Client: The target is a PRC-barrel domain-containing protein from unclassified Theionarchaea.

Target sequence: MKAKELMGRKVYDKDAIEIGKVSDLEIDVSSFTIQKIYIKSGMMSGHHVTPQDVDRIGDSLILKIAKGELKT

Starting antibody Fv: VH: EVQLVESGGGLIQPGGSLRLSCAASGLTLSNYAISWVRQAPGKGLEWVSVLTNLGSADYAGSVKGRFTISRDNSKNTLYLQMNSLRAEDTAVYYCARISLGGAMDVWGQGTTVTVSS VL: DIQMTQSPSSLSASVGDRVTITCRASQSISKKLNWYQQKPGKAPKLLIYAASSLQSGVPSRFSGSGSGTDFTLTISSLQPEDFATYYCQQDYGFPRITFGPGTKVDIK

Structure prediction before any mutation:
């Protein structure tokens, strides 16, 4: 999957609550690993999660954690 | 007590339009994903549509382009606008709250739509 | 979409029997499977969520198991009120969800 294809995908928490859309990826260039996945809802800066917080990726990004566990 | 009540079903000719309502009490619809599920006479359950807490919609392929799901938050009511109705749309239509990771834990009692010449 | 199948399509059983119903997904769905009971003329009722978690108010004779593609609903000792149709449903593909075709449990 190309990184561009992940941008704008809808994000749901473990309880099927829509959080927002993937807005950006933070990578560690020395290891080429994703460190953070940024999620935005509307016009406001939103949350981020780590790859370990992701349950699955299909047409949407589904999290292992609840909305209340998200980090700013 | 949490309750969902469907209404707006009836008899309609093919090609006609009908709007179903799902009124909620004891829950705020905009806090949840809410789904429409239908059941043709003598047949199984078929997912029709979902509206998320943020207003994103999705549809089964069989109804996409003909049905529109929406919500009026001031009335705490979900709608299903059904256009270009066909005989195969004949069913009992349920609304259901999605919770528990994607299970439907609260259901209405259904409203019947009959599409017949 | 993820296709769901159920086996058997119908069965006859006596009160007190152990009843087993299976559900199969067209791809791995982890534990993202739910079970419903429906009696004629009534709305479906959630029994099991997340493959094996019992919904509040559901009798303990109902249990669910499985992961991946193969799932089982078990009724340990069938009661008169358990004669119904049972549906599985996947939420792995959320927001696009699908139901199995149902298994009818009739009195023998």
């Amino acid at each position: 999957m190309k990184a561009k294809e992940l941008m704008g995908r809808k994000v749901y928490d473990k309880d099927a609550i829509e959080i927002g859309k993937v807005s950006d990826l933070e990578i560690d260039v020395s290891s080429f690993t994703i460190q953070k996945i940024y999620i935005k809802s509307g016009m406001m800066s939103g949350h981020h999660v780590t790859p370990q917080d992701v349950d699955r990726i299909g047409d949407s990004l589904i999290l292992k954690i609840a909305k209340g566990e998200l980090k700013t | 007590e949490v309750q969902l009540v469907e209404s707006g079903g009836g008899l309609i000719q093919p090609g006609g339009s009908l709007r179903l309502s799902c009124a909620a009490s004891g829950l705020t619809l905009s806090n949840y994903a809410i789904s429409w599920v239908r059941q043709a006479p003598g047949k199984g359950l078929e997912w029709v549509s979902v509206l998320t807490n943020l207003g994103s919609a999705d549809y089964a392929g069989s109804v996409k382009g003909r049905f529109t799901i929406s919500r009026d938050n001031s009335k705490n009511t979900l709608y299903l606008q059904m256009n270009s109705l066909r005989a195969e749309d004949t069913a009992v239509y349920y609304c259901a709250r999605i919770s528990l990771g994607g299970a439907m834990d609260v259901w209405g009692q259904g409203t019947t739509v009959t599409v017949s010449s | 979409d993820i296709q769901m199948t159920q086996s058997p399509s119908s069965l006859s059983a006596s009160v007190g029997d152990r009843v087993t119903i299976t559900c199969r997904a067209s791809q791995s769905i982890s534990k993202k499977l739910n079970w419903y009971q429906q009696k004629p003329g009534k709305a479906p009722k959630l029994l099991i969520y997340a493959a094996s978690s019992l919904q509040s108010g559901v009798p303990s004779r109902f249990s669910g198991s499985g992961s991946g593609t193969d799932f089982t609903l078990t009724i340990s000792s069938l009661q008169p009120e358990d004669f119904a149709t049972y549906y599985c449903q996947q939420d792995y593909g959320f927001p696009r969800i699908t139901f199995g075709p149902g298994t009818k449990v009739d009195i023998k």

Consultant: Every structure and binding outcome here is a prediction, and none comes from a measurement.

Client: Numbering sequentially along the antibody's heavy chain (HC) and light chain (LC), the first candidate is HC L54F, in CDR-H2. What happens?

Consultant: Predicted affinity decreases sharply. HC L54 rests against target E18, and with phenylalanine there, the antibody has no reliable placement on the target. Both side chains are hydrophobic, so the ring's size or shape may be the problem. The starting design remains the parent sequence, the one each candidate is built on and compared with.

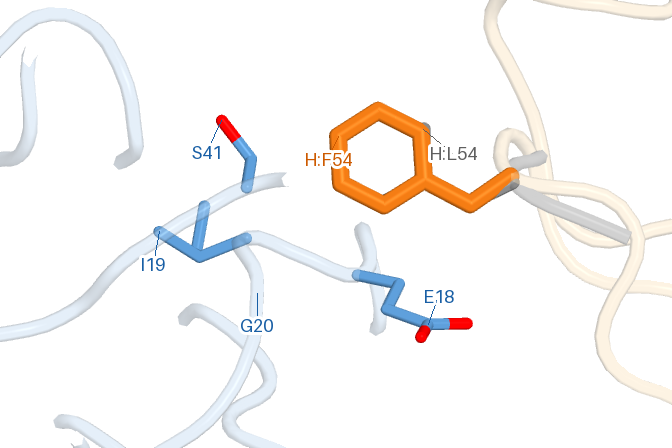
HC L54F is shown near target E18, I19, G20 and S41, with the old side chain gray, the new one orange and target residues blue. Each close-up shows one of several predicted models, with close polar atoms joined by dashes; the text follows the consensus of the predictions, so the two can differ.

Client: What about HC L54D together with HC G101N, in CDR-H3?

Consultant: The predicted effect is strongly negative. In the parent sequence, HC G101 only grazes target K14, D15 and A16, and the candidate's contacts are too uncertain to describe. Aspartate at HC 54 could repel target E18, but neither mutation can be blamed alone.

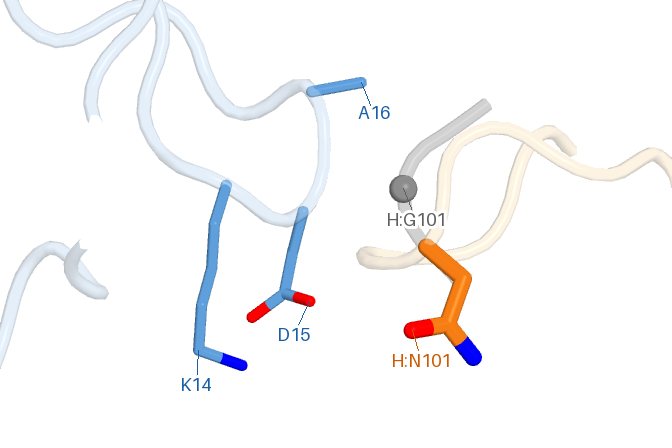
HC G101N is overlaid on the parent's pose beside target K14, D15 and A16.

Client: And HC L54H on its own?

Consultant: Predicted affinity again falls steeply. The leucine's contact with target E18 gives way to an uncertain binding mode. Histidine and phenylalanine differ in polarity but share a flat ring, which suggests that leucine's branched aliphatic shape suits this spot.

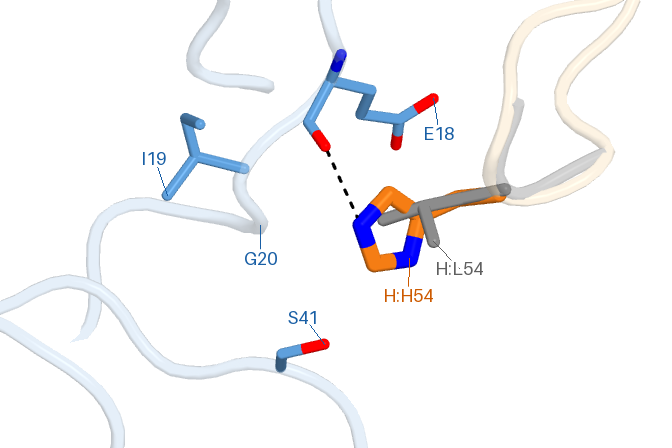
HC L54H appears with target E18, I19, G20 and S41.

Client: How does HC A33L in CDR-H1 fare with LC D91N in CDR-L3?

Consultant: Predicted affinity decreases. Originally, HC A33 brushes target A16, and the backbone of LC D91 hydrogen-bonds to target R56. No dependable complex emerges for the pair. Leucine might crowd the interface, or asparagine might weaken the attraction to the arginine by removing a negative charge.

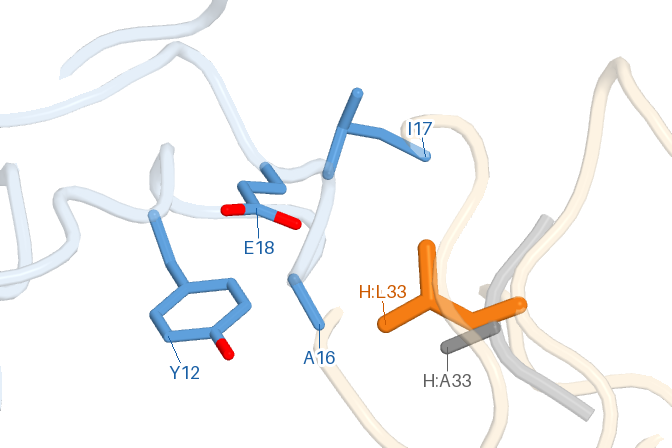
HC A33L is drawn with target Y12, A16, I17 and E18.

Client: What does HC N53M do in CDR-H2?

Consultant: It has a large negative predicted effect. HC N53 lies against target I17 and E18 and hydrogen-bonds to the backbone of that glutamate. Methionine lacks the amide for this bond, which may be why the candidate finds no convincing fit.

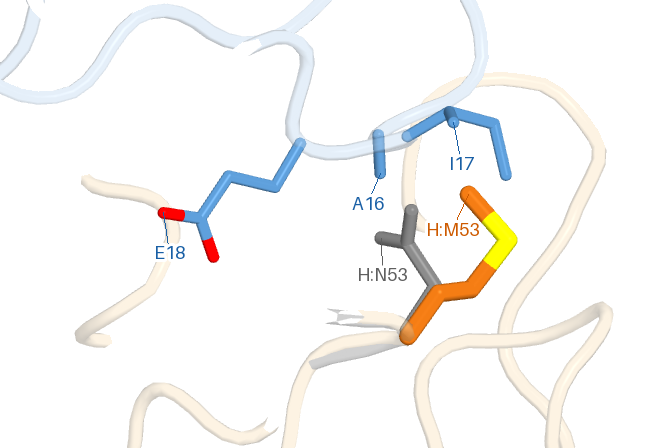
HC N53M is superimposed on the parent's pose near target A16, I17 and E18.

Client: Suppose CDR-L3 takes both LC Y92E and LC P95F?

Consultant: Predicted affinity goes down. LC E92 keeps the tyrosine's packing and backbone hydrogen bond with target R56 and adds a salt bridge, while LC F95 touches target Y12 as the proline does. The backbones of HC L100 and G101 gain hydrogen bonds to target D15, and LC F94 reaches target I62. However, HC T52 loses its packing against target Y12, as does HC S56 against target K10. With such gains beside the losses, the contacts do not clearly explain the result.

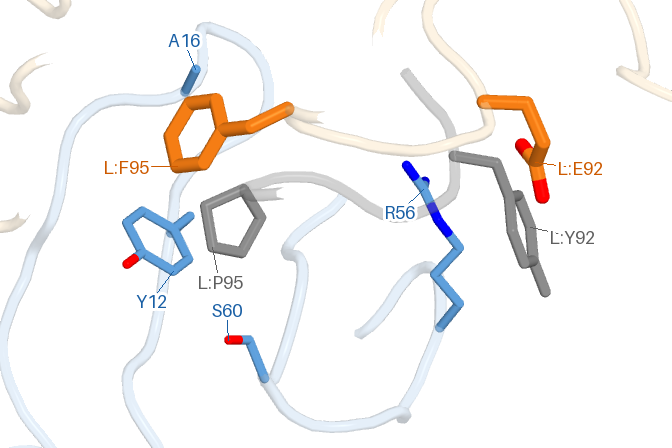
LC Y92E and LC P95F are shown with target Y12, A16, R56 and S60.

Client: What comes of HC S56W, in CDR-H2?

Consultant: The predicted effect is negative. HC S56 hydrogen-bonds to target K10 and E18, whereas tryptophan keeps only the packing against the lysine. A small hydroxyl seems to serve these charged partners better than a broad aromatic surface.

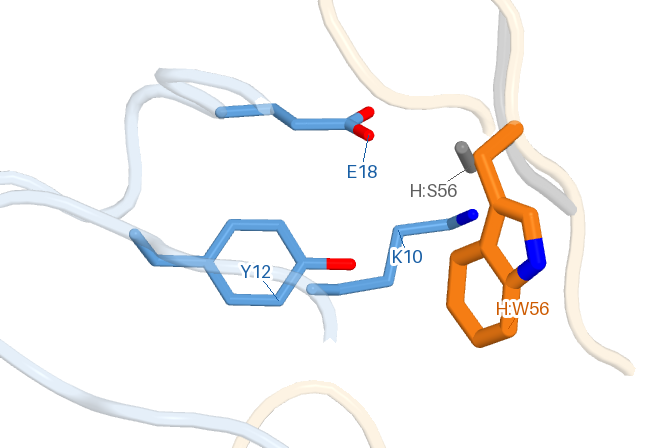
HC S56W is pictured beside target K10, Y12 and E18.

Client: And the combination of HC L54S and LC D91E?

Consultant: Predicted affinity drops a long way. The structure is too uncertain to show what becomes of the contacts with target E18 and R56. Serine offers less packing surface than leucine, and the loss matches the other HC 54 candidates, though the longer acid at LC 91 may contribute.

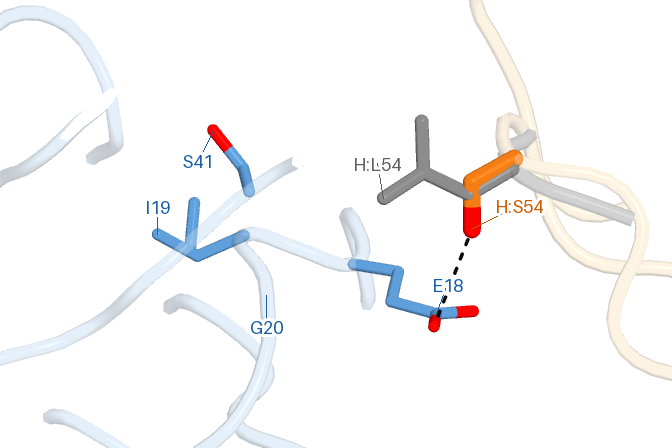
HC L54S is displayed with target E18, I19, G20 and S41.

Client: How about HC T52M, also in CDR-H2?

Consultant: A large decrease in predicted affinity follows. HC T52 sits against target Y12 and hydrogen-bonds to target E18, while the methionine candidate cannot be placed reliably. The longer side chain has no hydroxyl, so it probably sacrifices the bond and may crowd the site.

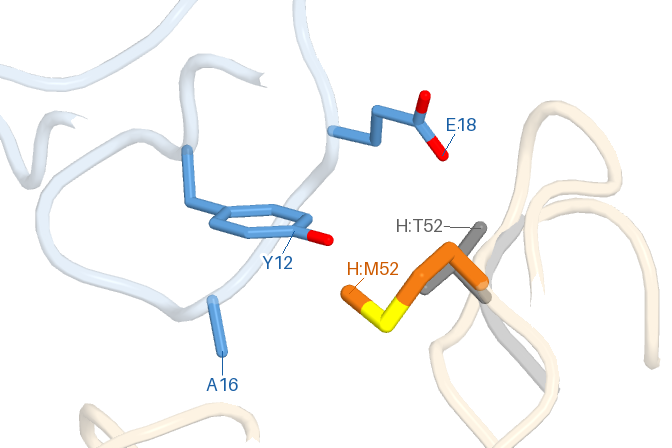
HC T52M is seen with target Y12, A16 and E18.

Client: What if HC S56D is paired with HC G101T?

Consultant: The predicted effect is heavily negative, and no trustworthy arrangement emerges. Aspartate might attract target K10, but it would also replace a hydrogen-bond donor to target E18 with a like charge. Threonine adds bulk where glycine skims target K14 through A16, so either mutation could be responsible.

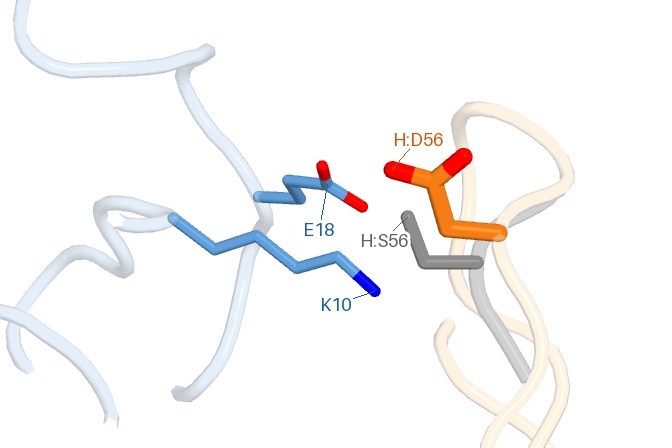
HC S56D is shown alongside target K10 and E18.

Client: Further along CDR-H2, what does HC D58H give?

Consultant: Predicted affinity decreases. HC D58 has no consistent target contact, and histidine makes only glancing ones with target K10 and Y12. Those contacts explain little, although losing a negative charge near the lysine could matter.

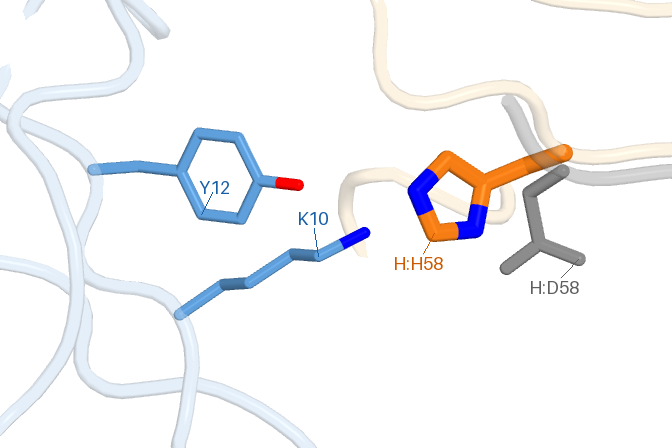
HC D58H appears next to target K10 and Y12.

Client: What happens with HC G102Y, in CDR-H3?

Consultant: Predicted affinity increases. Glycine hardly reaches target A16, but tyrosine hydrogen-bonds to the backbone of target D13 and settles against target K14, D15, A16 and I62. The HC G101 backbone also gains a hydrogen bond to target D15, and LC D91 a salt bridge with target R56. A side chain that bonds to this target loop plausibly helps anchor CDR-H3. This candidate becomes the parent sequence.

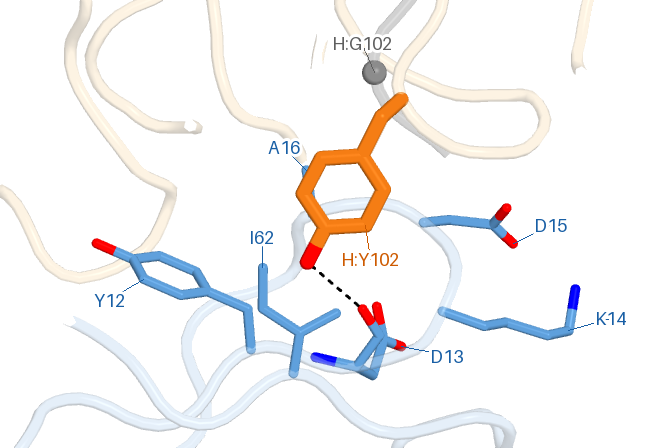
HC G102Y is drawn among target Y12, D13, K14, D15, A16 and I62.

Client: On that parent sequence, how does LC F94I in CDR-L3 do?

Consultant: Its predicted effect is strongly negative. LC F94 lies against target Y12 and A16, and with isoleucine the binding mode becomes uncertain. Hydrophobicity alone appears insufficient here, and the ring's reach or flat face may be needed.

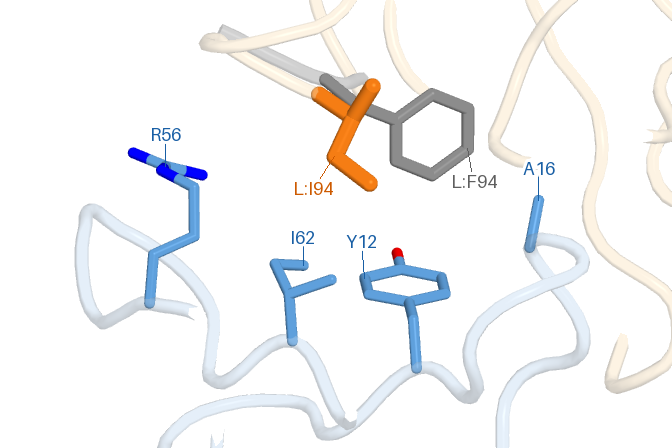
LC F94I is pictured with target Y12, A16, R56 and I62.

Client: What about HC T52S with LC R96K, in CDR-L3?

Consultant: The predicted effect is positive. HC S52 preserves the threonine's packing against target Y12 and E18 and its hydrogen bond to the glutamate. LC R96 has no stable partner, whereas lysine meets target D59 and forms a salt bridge. Target K10 gains a hydrogen bond from the HC A57 backbone and a salt bridge with HC D58, while LC F94 trades target A16 for I62. The smaller side chains may let both loops settle differently, but their contributions cannot be separated. Both mutations enter the parent sequence.

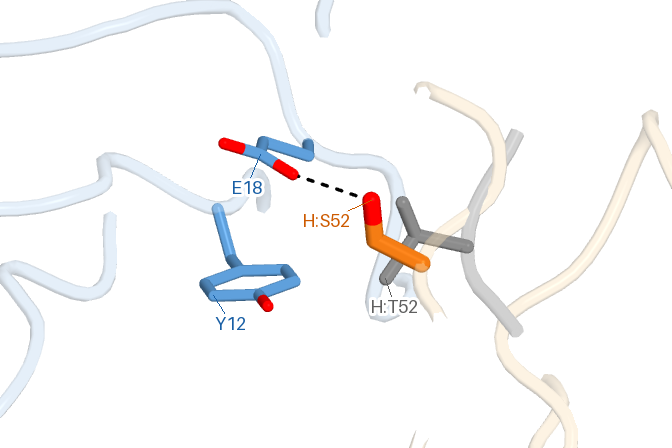
HC T52S is displayed beside target Y12 and E18.

Client: And HC S99G plus HC G101E, both in CDR-H3?

Consultant: Predicted affinity rises. HC 99 only brushes target D15, as either serine or glycine. HC G101 just grazes target K14 and D15 in this parent, while E101 makes a backbone hydrogen bond to that aspartate, despite bringing like charges close. Moving the glycine may favor a useful loop shape, so the glutamate cannot take the credit alone. Both mutations are carried forward.

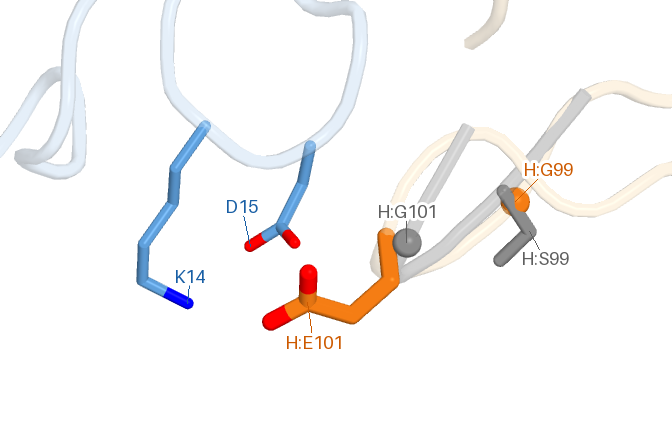
HC G101E and HC S99G are shown with target K14 and D15.

Client: What does HC Y102S do at this point?

Consultant: Predicted affinity is essentially unchanged. Serine gives up the tyrosine's packing and its bond to target D13, but hydrogen-bonds to the backbone of target K14 and A16. HC E101 gains a salt bridge with target K14, and LC F94 regains target A16. Meanwhile, HC S52, A57 and L100 lose contacts with target Y12, K10 and D15, respectively. The ring thus seems dispensable in this setting, perhaps because either hydroxyl can engage the loop's backbone. The parent sequence keeps tyrosine.

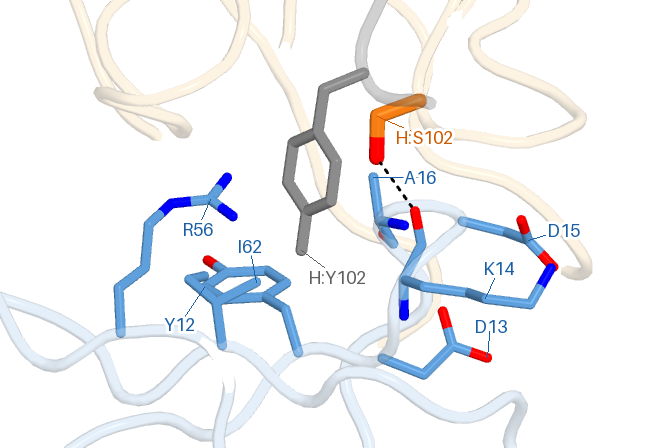
HC Y102S appears among target Y12 through A16, R56 and I62.

Client: How does HC N31K, in CDR-H1, compare?

Consultant: The predicted effect is neutral. Asparagine and lysine each make only a faint contact with target I17, and the added charge finds no partner, as might be expected at the interface's edge. The mutation is not kept.

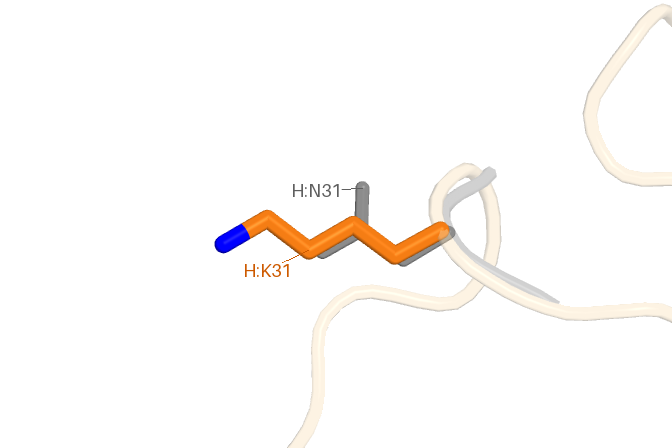
HC N31K is shown with no target residue close enough to be drawn.

Client: What is the result of HC N53K with LC P95L?

Consultant: Predicted affinity decreases greatly, and the complex has no well-defined arrangement. Lysine removes the amide that bonds to the backbone of target E18, echoing HC N53M. LC P95 scarcely touches target D59 and S60, but proline may help shape CDR-L3, so its replacement could contribute too.

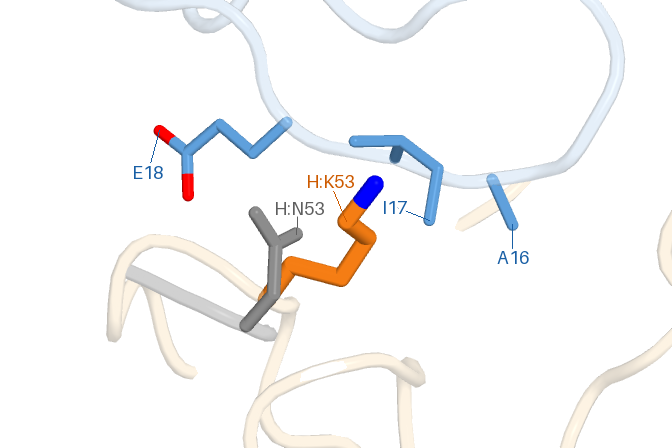
HC N53K is laid over the parent's pose near target A16, I17 and E18.

Client: Which sequence comes out best overall?

Consultant: It is the one carrying HC T52S, S99G, G101E and G102Y with LC R96K. Its predicted affinity is far above that of the starting design, and its interface is modelled with confidence.

Final sequence: VH: EVQLVESGGGLIQPGGSLRLSCAASGLTLSNYAISWVRQAPGKGLEWVSVLSNLGSADYAGSVKGRFTISRDNSKNTLYLQMNSLRAEDTAVYYCARIGLEYAMDVWGQGTTVTVSS VL: DIQMTQSPSSLSASVGDRVTITCRASQSISKKLNWYQQKPGKAPKLLIYAASSLQSGVPSRFSGSGSGTDFTLTISSLQPEDFATYYCQQDYGFPKITFGPGTKVDIK

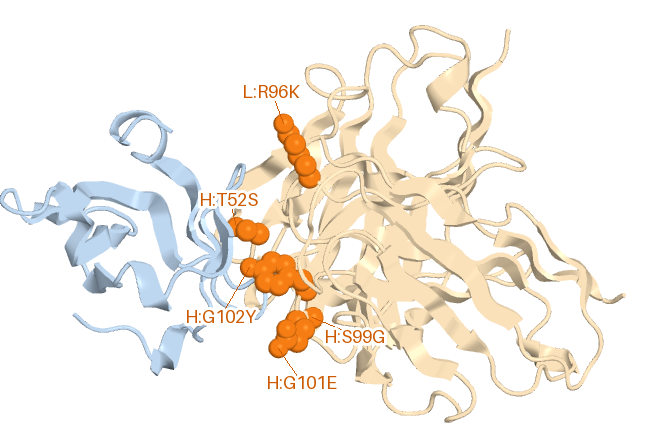
The whole final complex is shown with the target pale blue, the binder pale orange and side chains that differ from the start as orange spheres.

Client: So what does this target want from a binder?

Consultant: Around target K10, Y12 and E18, the predictions favor a compact, mostly polar CDR-H2. That means small hydroxyl side chains at HC 52 and 56, asparagine at HC 53 to bond to the target backbone, leucine at HC 54 for packing, and aspartate at HC 58 to meet the lysine.

Along the target loop from D13 to A16, they favor hydrogen bonds involving the backbone, with tyrosine or serine at HC 102 and the pairing of HC G99 and E101. HC I98 and L100 add packing there.

In the light chain, they favor an aromatic ring at LC 94 against target Y12 and I62. Complementary charges surround it, with LC K32 meeting target D55, LC D91 meeting target R56 and LC K96 meeting target D59, while LC Y92 also holds the arginine. No single mutation isolates the worth of those charges.

The predictions argue against long or bulky replacements at HC 52, 53 and 56, against rings at HC 54, and against giving up the ring at LC 94. They also caution that a new salt bridge can accompany lower predicted affinity, so each gain has to be weighed against what shifts elsewhere in the interface.